# A minibinder interface on an Rsd/AlgQ anti-sigma factor

The target was an Rsd/AlgQ family anti-sigma factor from Gammaproteobacteria, possibly a single domain of the protein. The site was largely helical and combined acidic side chains with aromatic and aliphatic ones. The starting design, an 89-residue minibinder, met it through its third and fourth helices.

Target sequence: MKNGKLNAAQQWQNVDSLLRRWLAERQQLLSLFCSLSSAATETPPRTSAQPKIDRFCEILVDYVSAGHFEVYCELLDEGARRGARGSHEAAALYQQIVPTTAVALDFNDRYLRRAGCTNFAADLSELGQVLASRFDWEDELVRLLHLGSRAVA

Starting design: SEEERRILERLAELAVEMLRIHESPDYSLERLREKAAEFKELAPFVPVPKIGREFRRLYRRTGKTFYLRLLYLIYRGSPEEFEEFLRAR

In silico complex, binder last:
Amino acid sequence: MKNGKLNAAQQWQNVDSLLRRWLAERQQLLSLFCSLSSAATETPPRTSAQPKIDRFCEILVDYVSAGHFEVYCELLDEGARRGARGSHEAAALYQQIVPTTAVALDFNDRYLRRAGCTNFAADLSELGQVLASRFDWEDELVRLLHLGSRAVA
Amino acid sequence: SEEERRILERLAELAVEMLRIHESPDYSLERLREKAAEFKELAPFVPVPKIGREFRRLYRRTGKTFYLRLLYLIYRGSPEEFEEFLRAR
């Protein structure tokens, strides 16, 4: 606790910068997903697709882990500083996000550096549906805890 | 700080040791519990984002999501979920 307190506008800007970097990573993830999805007509995937699958897995795992260890913590702290009106709603959103992390990590364990797996297209499609729900819940968490905080400041 | 860095290095060592035990024919739940207890004792001395970045790096180098699952369960898991994680082969 050596640093003086940042003012509310600076704290909001710091969280906003974190969110922008995190959501940029989400866009990279979605770009790779679309590329893999349009090419996923072969079962198992061709060996030449493995570098892109590996890159997708690495970004996927980085994105979901940054959520848990950086972003959600910062959002909850920001919400608490601003009188956490949505704390019950935020907890409910978090509980919906949690099981989707396991789906992402299991996908990585199945496909990272793993040639010849037979269910890639189906598993990628399932992952896409799960990620879409996760992103909706994450967006609502951001709206509730960060964008609402801007209105108070 | 230098103390934070030393503790972070020990946390990473503990996680690597736990993975080795978990994957070993010489598997021991008691040894895993001992390492997990030391981890839980030390973790509060390092900010969560710093541990998170280091364990994301461990994942990037090894491909092992073990590190991220361990870290999640340390902070968020129930005792039952954590025990099941240690037992899973």

All structures and effects on binding came from prediction, so they are plausible estimates rather than measurements. Each step mutated the working design, the best binder up to that point, and was compared with it.

## Helix 4 and the preceding loop

The first step, Thr65Ser, was expected to reduce affinity. The binder's threonine had packed against the target's Leu105, Asn108 and Asp109 and hydrogen-bonded to Asp109. Serine, which lacks the methyl group, kept only the hydrogen bond. The lost packing probably outweighed new contacts between the binder's Tyr72 and the target's Val98, and threonine was retained.

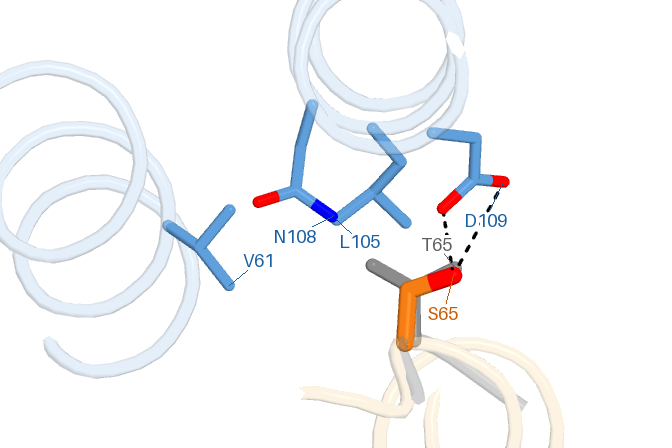
Thr65Ser near the target's Leu105, Asn108 and Asp109, with the old side chain in gray, the new one in orange and target residues in blue. Here and below, any dashes link polar atoms that lie close in one sampled model; only those that persist from model to model count as bonds in the text.

Arg69Trp was expected to give a weaker binder. Arginine had formed salt bridges with the target's Asp106 and Asp109, while packing on Leu105 and hydrogen-bonding to its backbone. Tryptophan lay against Ala102, Leu105 and Asp106 and donated a hydrogen bond to Asp109, but a neutral ring cannot form salt bridges, which likely mattered here. The binder's Tyr72 gained some packing, while its Tyr59 and Thr65 lost theirs on the target's Asn108. Arginine stayed.

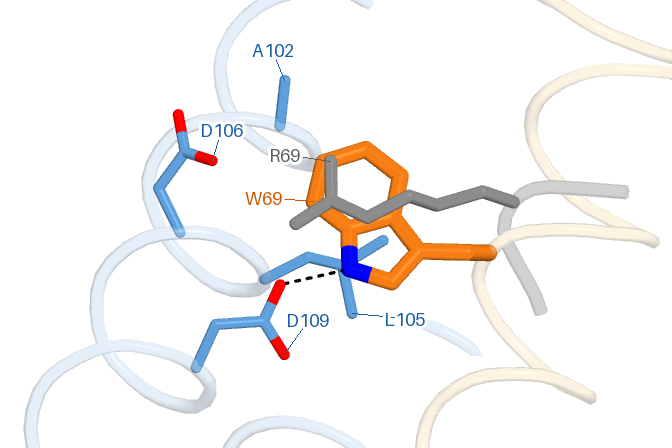
Arg69Trp beside the target's Ala102, Leu105, Asp106 and Asp109.

Gly63Ile, in the loop between the two helices, was expected to reduce affinity sharply. Glycine had only grazed the target's Asn108, Leu112 and Arg113. With isoleucine, the binder adopted a different pose and this position made no lasting contact. The loop may need glycine's small size or backbone freedom, and the mutation was dropped.

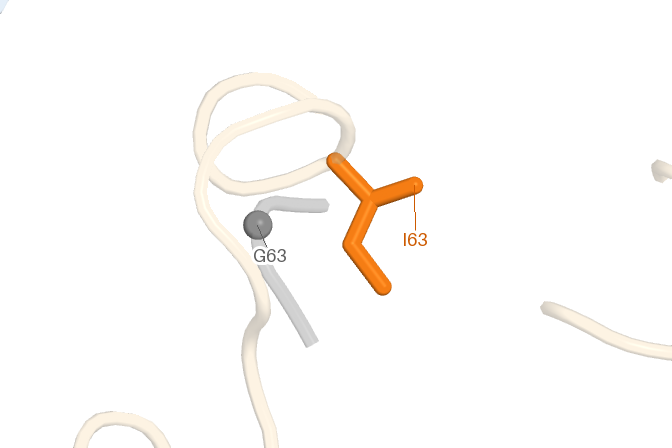
Gly63Ile, with the old binder laid onto the new pose and no target residue near enough to be drawn.

Tyr72Phe was expected to enhance affinity. Tyrosine had rested on the target's His68, and phenylalanine kept that contact while also packing on Val98. Removing the hydroxyl plausibly let the ring sit more comfortably against the nonpolar valine. This variant became the working design.

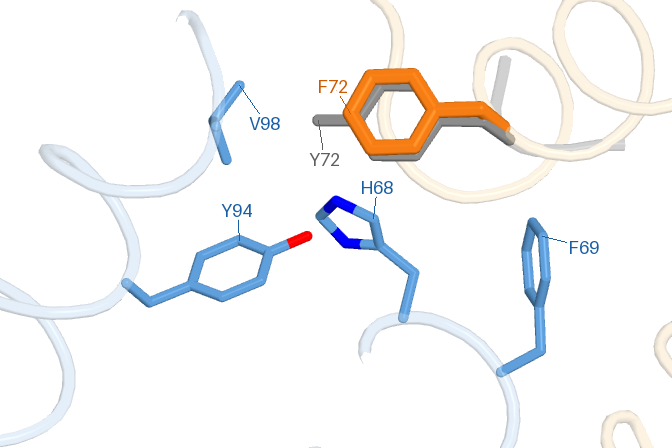
Tyr72Phe among the target's His68, Phe69, Tyr94 and Val98.

## The central patch and its acidic neighbors

With Arg56Tyr in helix 3, the design was expected to be a much weaker binder. Arginine had bridged the target's Asp62 and Glu70 and packed on Ser65 and Ala66 between them. Tyrosine contacted Val61, Asp62 and Ser65 and hydrogen-bonded to Asp62, but both salt bridges were gone. The binder's Val48 also left the target's Phe69, and its Tyr59 left Asn108. Added ring packing apparently could not replace the charge, so arginine remained.

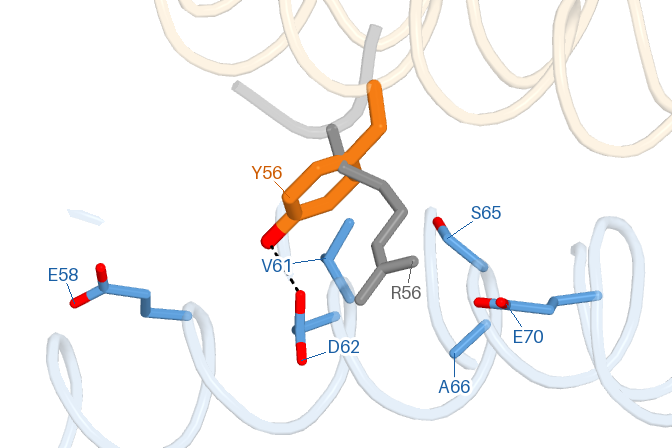
Arg56Tyr near the target's Val61, Asp62, Ser65, Ala66 and Glu70.

Leu68Tyr was expected to cause a large loss of affinity. Leucine had packed on the target's Ser65, and tyrosine extended to Val61 and Phe69 as well. However, the binder's Arg56 lost its packing on the target's Ser65 and Ala66 and its salt bridge to Glu70. The larger ring probably crowded that arginine, and it was not adopted.

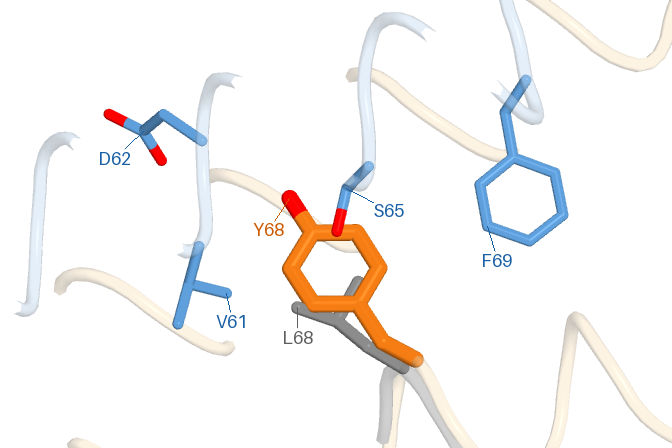
Leu68Tyr beside the target's Val61, Asp62, Ser65 and Phe69.

The charge reversal Arg69Glu was expected to reduce affinity greatly. In place of the arginine's links to the target's Leu105, Asp106 and Asp109, the prediction offered no reliable binding arrangement. Repulsion between glutamate and the aspartates was the likely cause, consistent with the milder penalty for neutral tryptophan. The working design was unchanged.

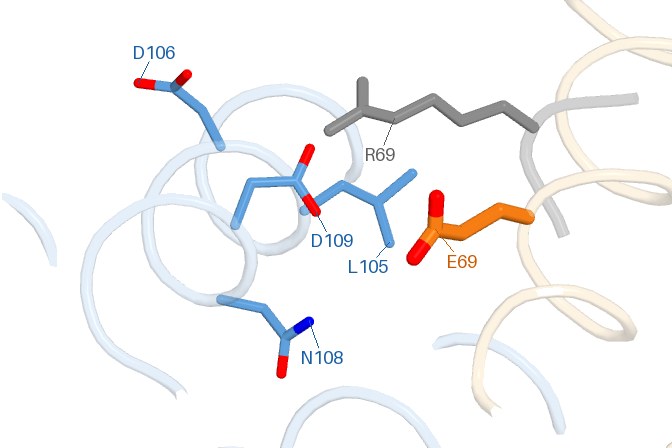
Arg69Glu with the target's Leu105, Asp106, Asn108 and Asp109.

A far weaker binder was expected from Arg56Asn. The short, neutral asparagine made just a hydrogen bond to the target's Ser65, giving up the bridges to Asp62 and Glu70. The binder's Arg53 also lost its salt bridge to Glu70, and its Tyr59 and Thr65 stopped packing on the target's Asn108. Together with the tyrosine variant, this suggested a need for both reach and positive charge, and arginine was kept.

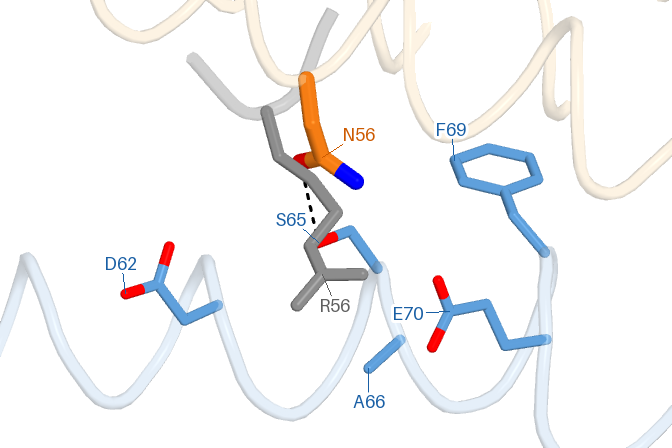
Arg56Asn near the target's Asp62, Ser65, Ala66 and Glu70.

Leu71Phe was expected to reduce affinity severely. Leucine had packed on the target's Phe69, whereas the phenylalanine variant could not be placed on the target with confidence. A rigid ring may have been too bulky, although no dependable contacts were available to show this. Leucine stayed.

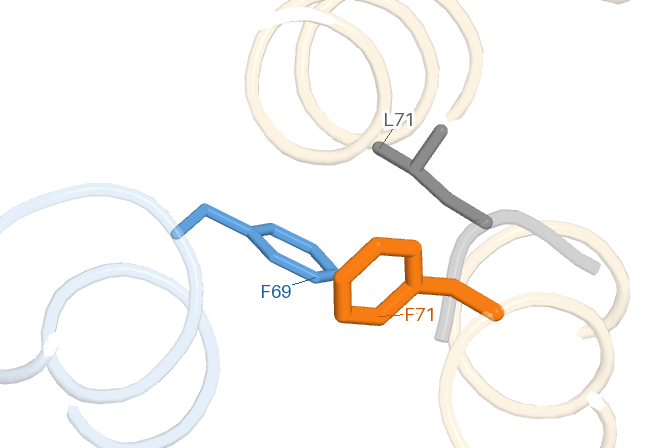
Leu71Phe next to the target's Phe69.

## The flanks of the interface

Tyr59His was expected to make the design a much weaker binder. Tyrosine had spanned two target helices, packing on Glu58, Val61 and Asn108 and hydrogen-bonding to Asn108. Histidine only brushed Glu58 and Val61, presumably because it was too short to cross the gap. The binder's Thr65 also lost packing on the target's Asn108 and Asp109, though its Arg76 gained some on Val98. Tyrosine was retained.

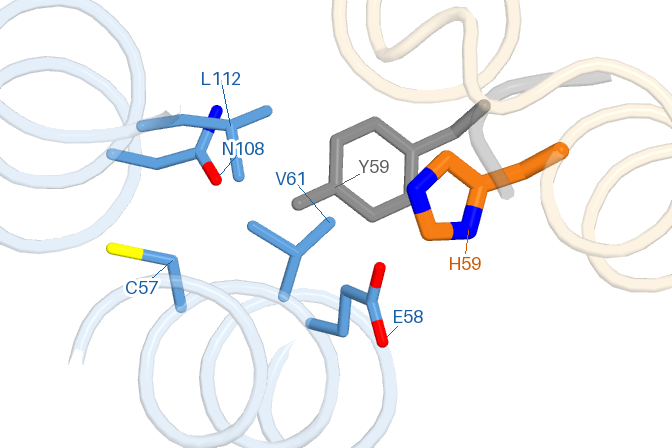
Tyr59His among the target's Glu58, Val61 and Asn108.

Gly52Trp, Tyr59Asn and Leu68Asn together were expected to reduce affinity substantially. Where glycine had scarcely reached the target's Phe69, tryptophan covered Ser65, Ala66, Phe69 and Glu70. The binder's Asn59 held none of the tyrosine's contacts, while its Asn68 still rested on the target's Ser65. The pose shifted, and despite new packing elsewhere, the binder's Arg56 came off the target's Ser65 and Ala66 and its Thr65 lost the hydrogen bond to Asp109. No single mutation could be blamed, and all were discarded.

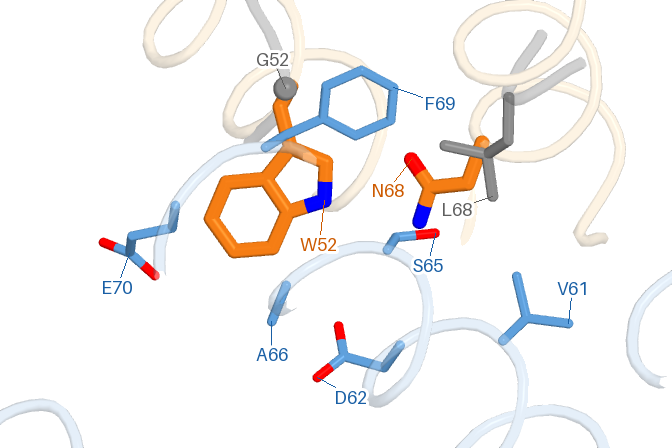
Gly52Trp and Leu68Asn near the target's Ser65, Ala66, Phe69 and Glu70.

Thr65Arg was expected to yield a far weaker binder. Threonine had fitted against the target's Asn108 and Asp109, but arginine left the complex without a trustworthy pose, even with that acid nearby. Since serine had also fared worse, the position seemed to suit a compact side chain with both a hydroxyl and a methyl group. Threonine remained.

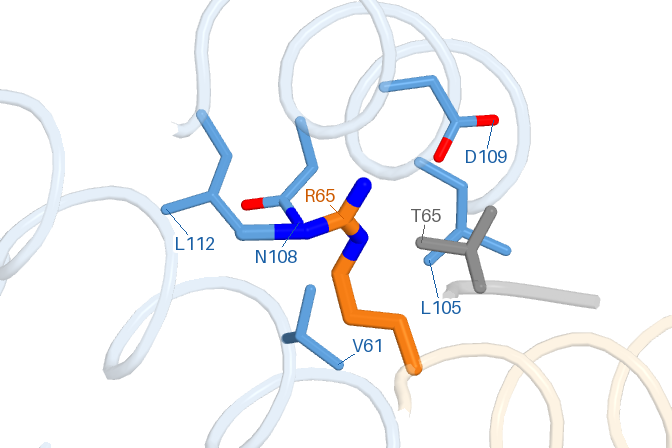
Thr65Arg beside the target's Leu105, Asn108 and Asp109.

Arg53Tyr was expected to leave affinity about the same. The salt bridge to the target's Glu70 disappeared, and tyrosine made no persistent contact in its place. That bridge evidently contributed little, perhaps because the binder's Arg56 also paired with Glu70. With no gain, the mutation was not carried forward.

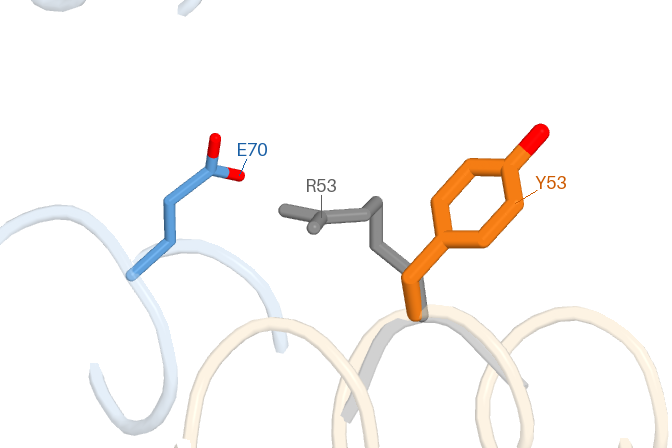
Arg53Tyr near the target's Glu70.

Arg76Glu was expected to produce a stronger binder. Like arginine, glutamate packed on and hydrogen-bonded to the target's Tyr94, whose hydroxyl can either donate or accept such a bond. The binder's Tyr75 gained packing on the target's Phe69, which may have helped, but the contacts at position 76 did not explain the improvement. The mutation joined the working design.

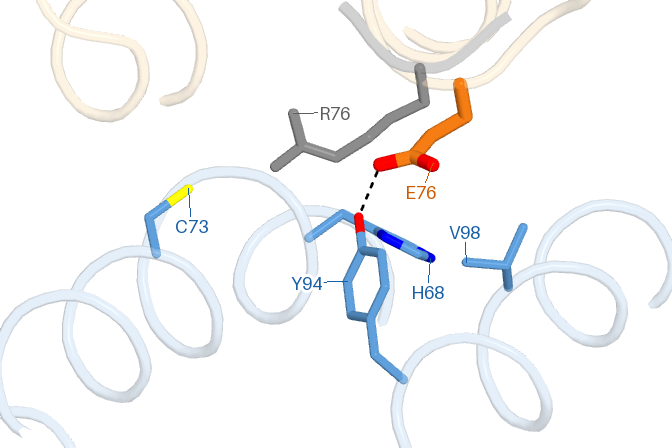
Arg76Glu with the target's His68, Tyr94 and Val98.

## Packing across helices 3 and 4

The combination of Lys35Leu, Leu68Ile and Tyr75Ile was expected to enhance affinity. Position 35, in helix 2, made no stable target contact before or after. The binder's Ile68 kept leucine's contact with the target's Ser65 and added Phe69 and Leu105, while its Ile75 kept tyrosine's contact with Phe69 and added His68. The binder's Arg56 and Phe72 also reached the target's Phe69. Fuller packing around that ring was a plausible cause, though no mutation was tested alone. All three entered the working design.

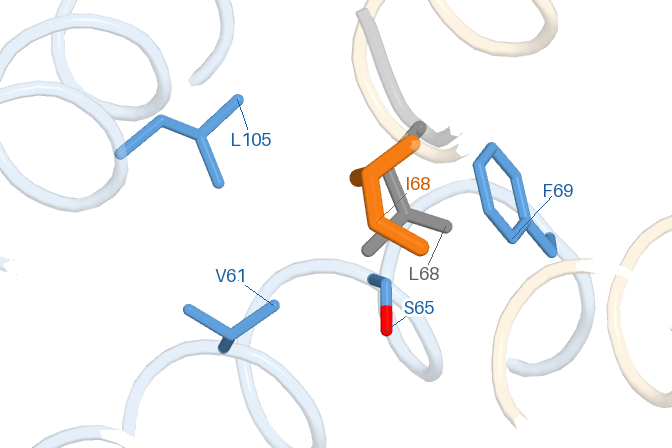
Leu68Ile among the target's Val61, Ser65, Phe69 and Leu105.

Pro49Ser, Tyr59Arg and Thr65Ser together were expected to give a weaker binder. Position 49 stayed at the fringe of the target's Phe69. The binder's Arg59 packed on the target's Glu58 and Val61 and hydrogen-bonded to the backbone of Cys57 and Glu58, but lost tyrosine's link to Asn108. Serine at 65 again kept only the hydrogen bond to the target's Asp109. The binder's Ile68 gained contact with the target's Val61, but its Arg56 lost Asp62 and its Phe72 lost Phe69. The effects could not be separated, and the set was rejected.

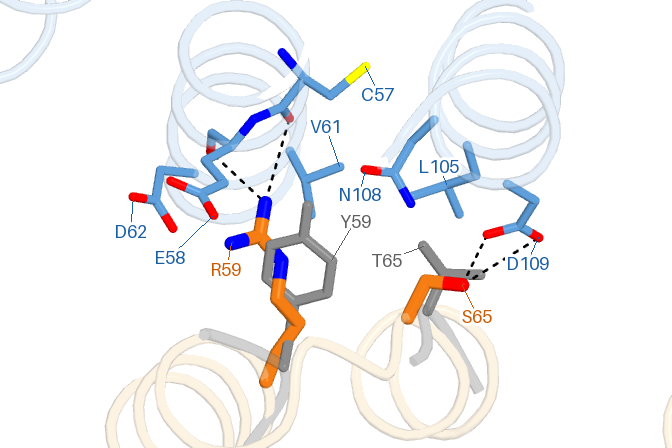
Tyr59Arg and Thr65Ser near the target's Cys57, Glu58, Val61, Asn108 and Asp109.

## The whole interface

The best design carried Lys35Leu, Leu68Ile, Tyr72Phe, Tyr75Ile and Arg76Glu. It was expected to be a much stronger binder than the start, and its interface was predicted with confidence.

Final design: SEEERRILERLAELAVEMLRIHESPDYSLERLRELAAEFKELAPFVPVPKIGREFRRLYRRTGKTFYIRLLFLIIEGSPEEFEEFLRAR

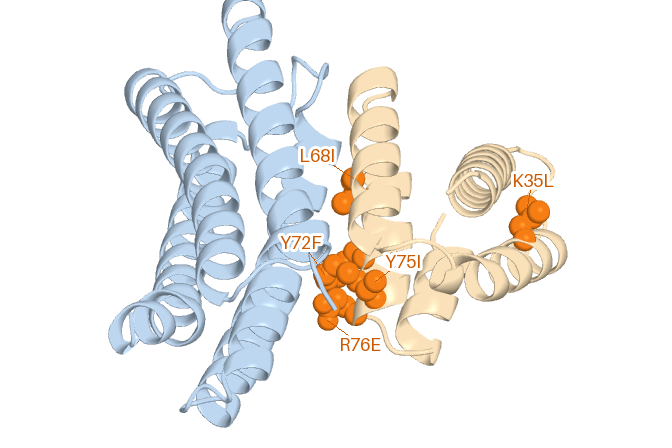
The final complex, with the target in pale blue, the binder in pale orange and side chains that differ from the start as orange spheres.

The predictions favored arginine at binder positions 56 and 69, facing the target's Asp62 and Glu70 and its Asp106 and Asp109, respectively. They favored the binder's Tyr59 and Thr65 for combined packing and hydrogen bonding around the target's Asn108 and Asp109. Around the target's Phe69, the preferred binder surface was nonpolar, comprising Val48, Ile68, Leu71, Phe72 and Ile75, with glutamate at 76 meeting the target's Tyr94.

The predictions argued against removing the positive charge at binder position 56 or 69, shortening Tyr59, resizing Thr65, placing aromatic rings at 68 or 71, or putting a bulky residue in place of the loop's Gly63.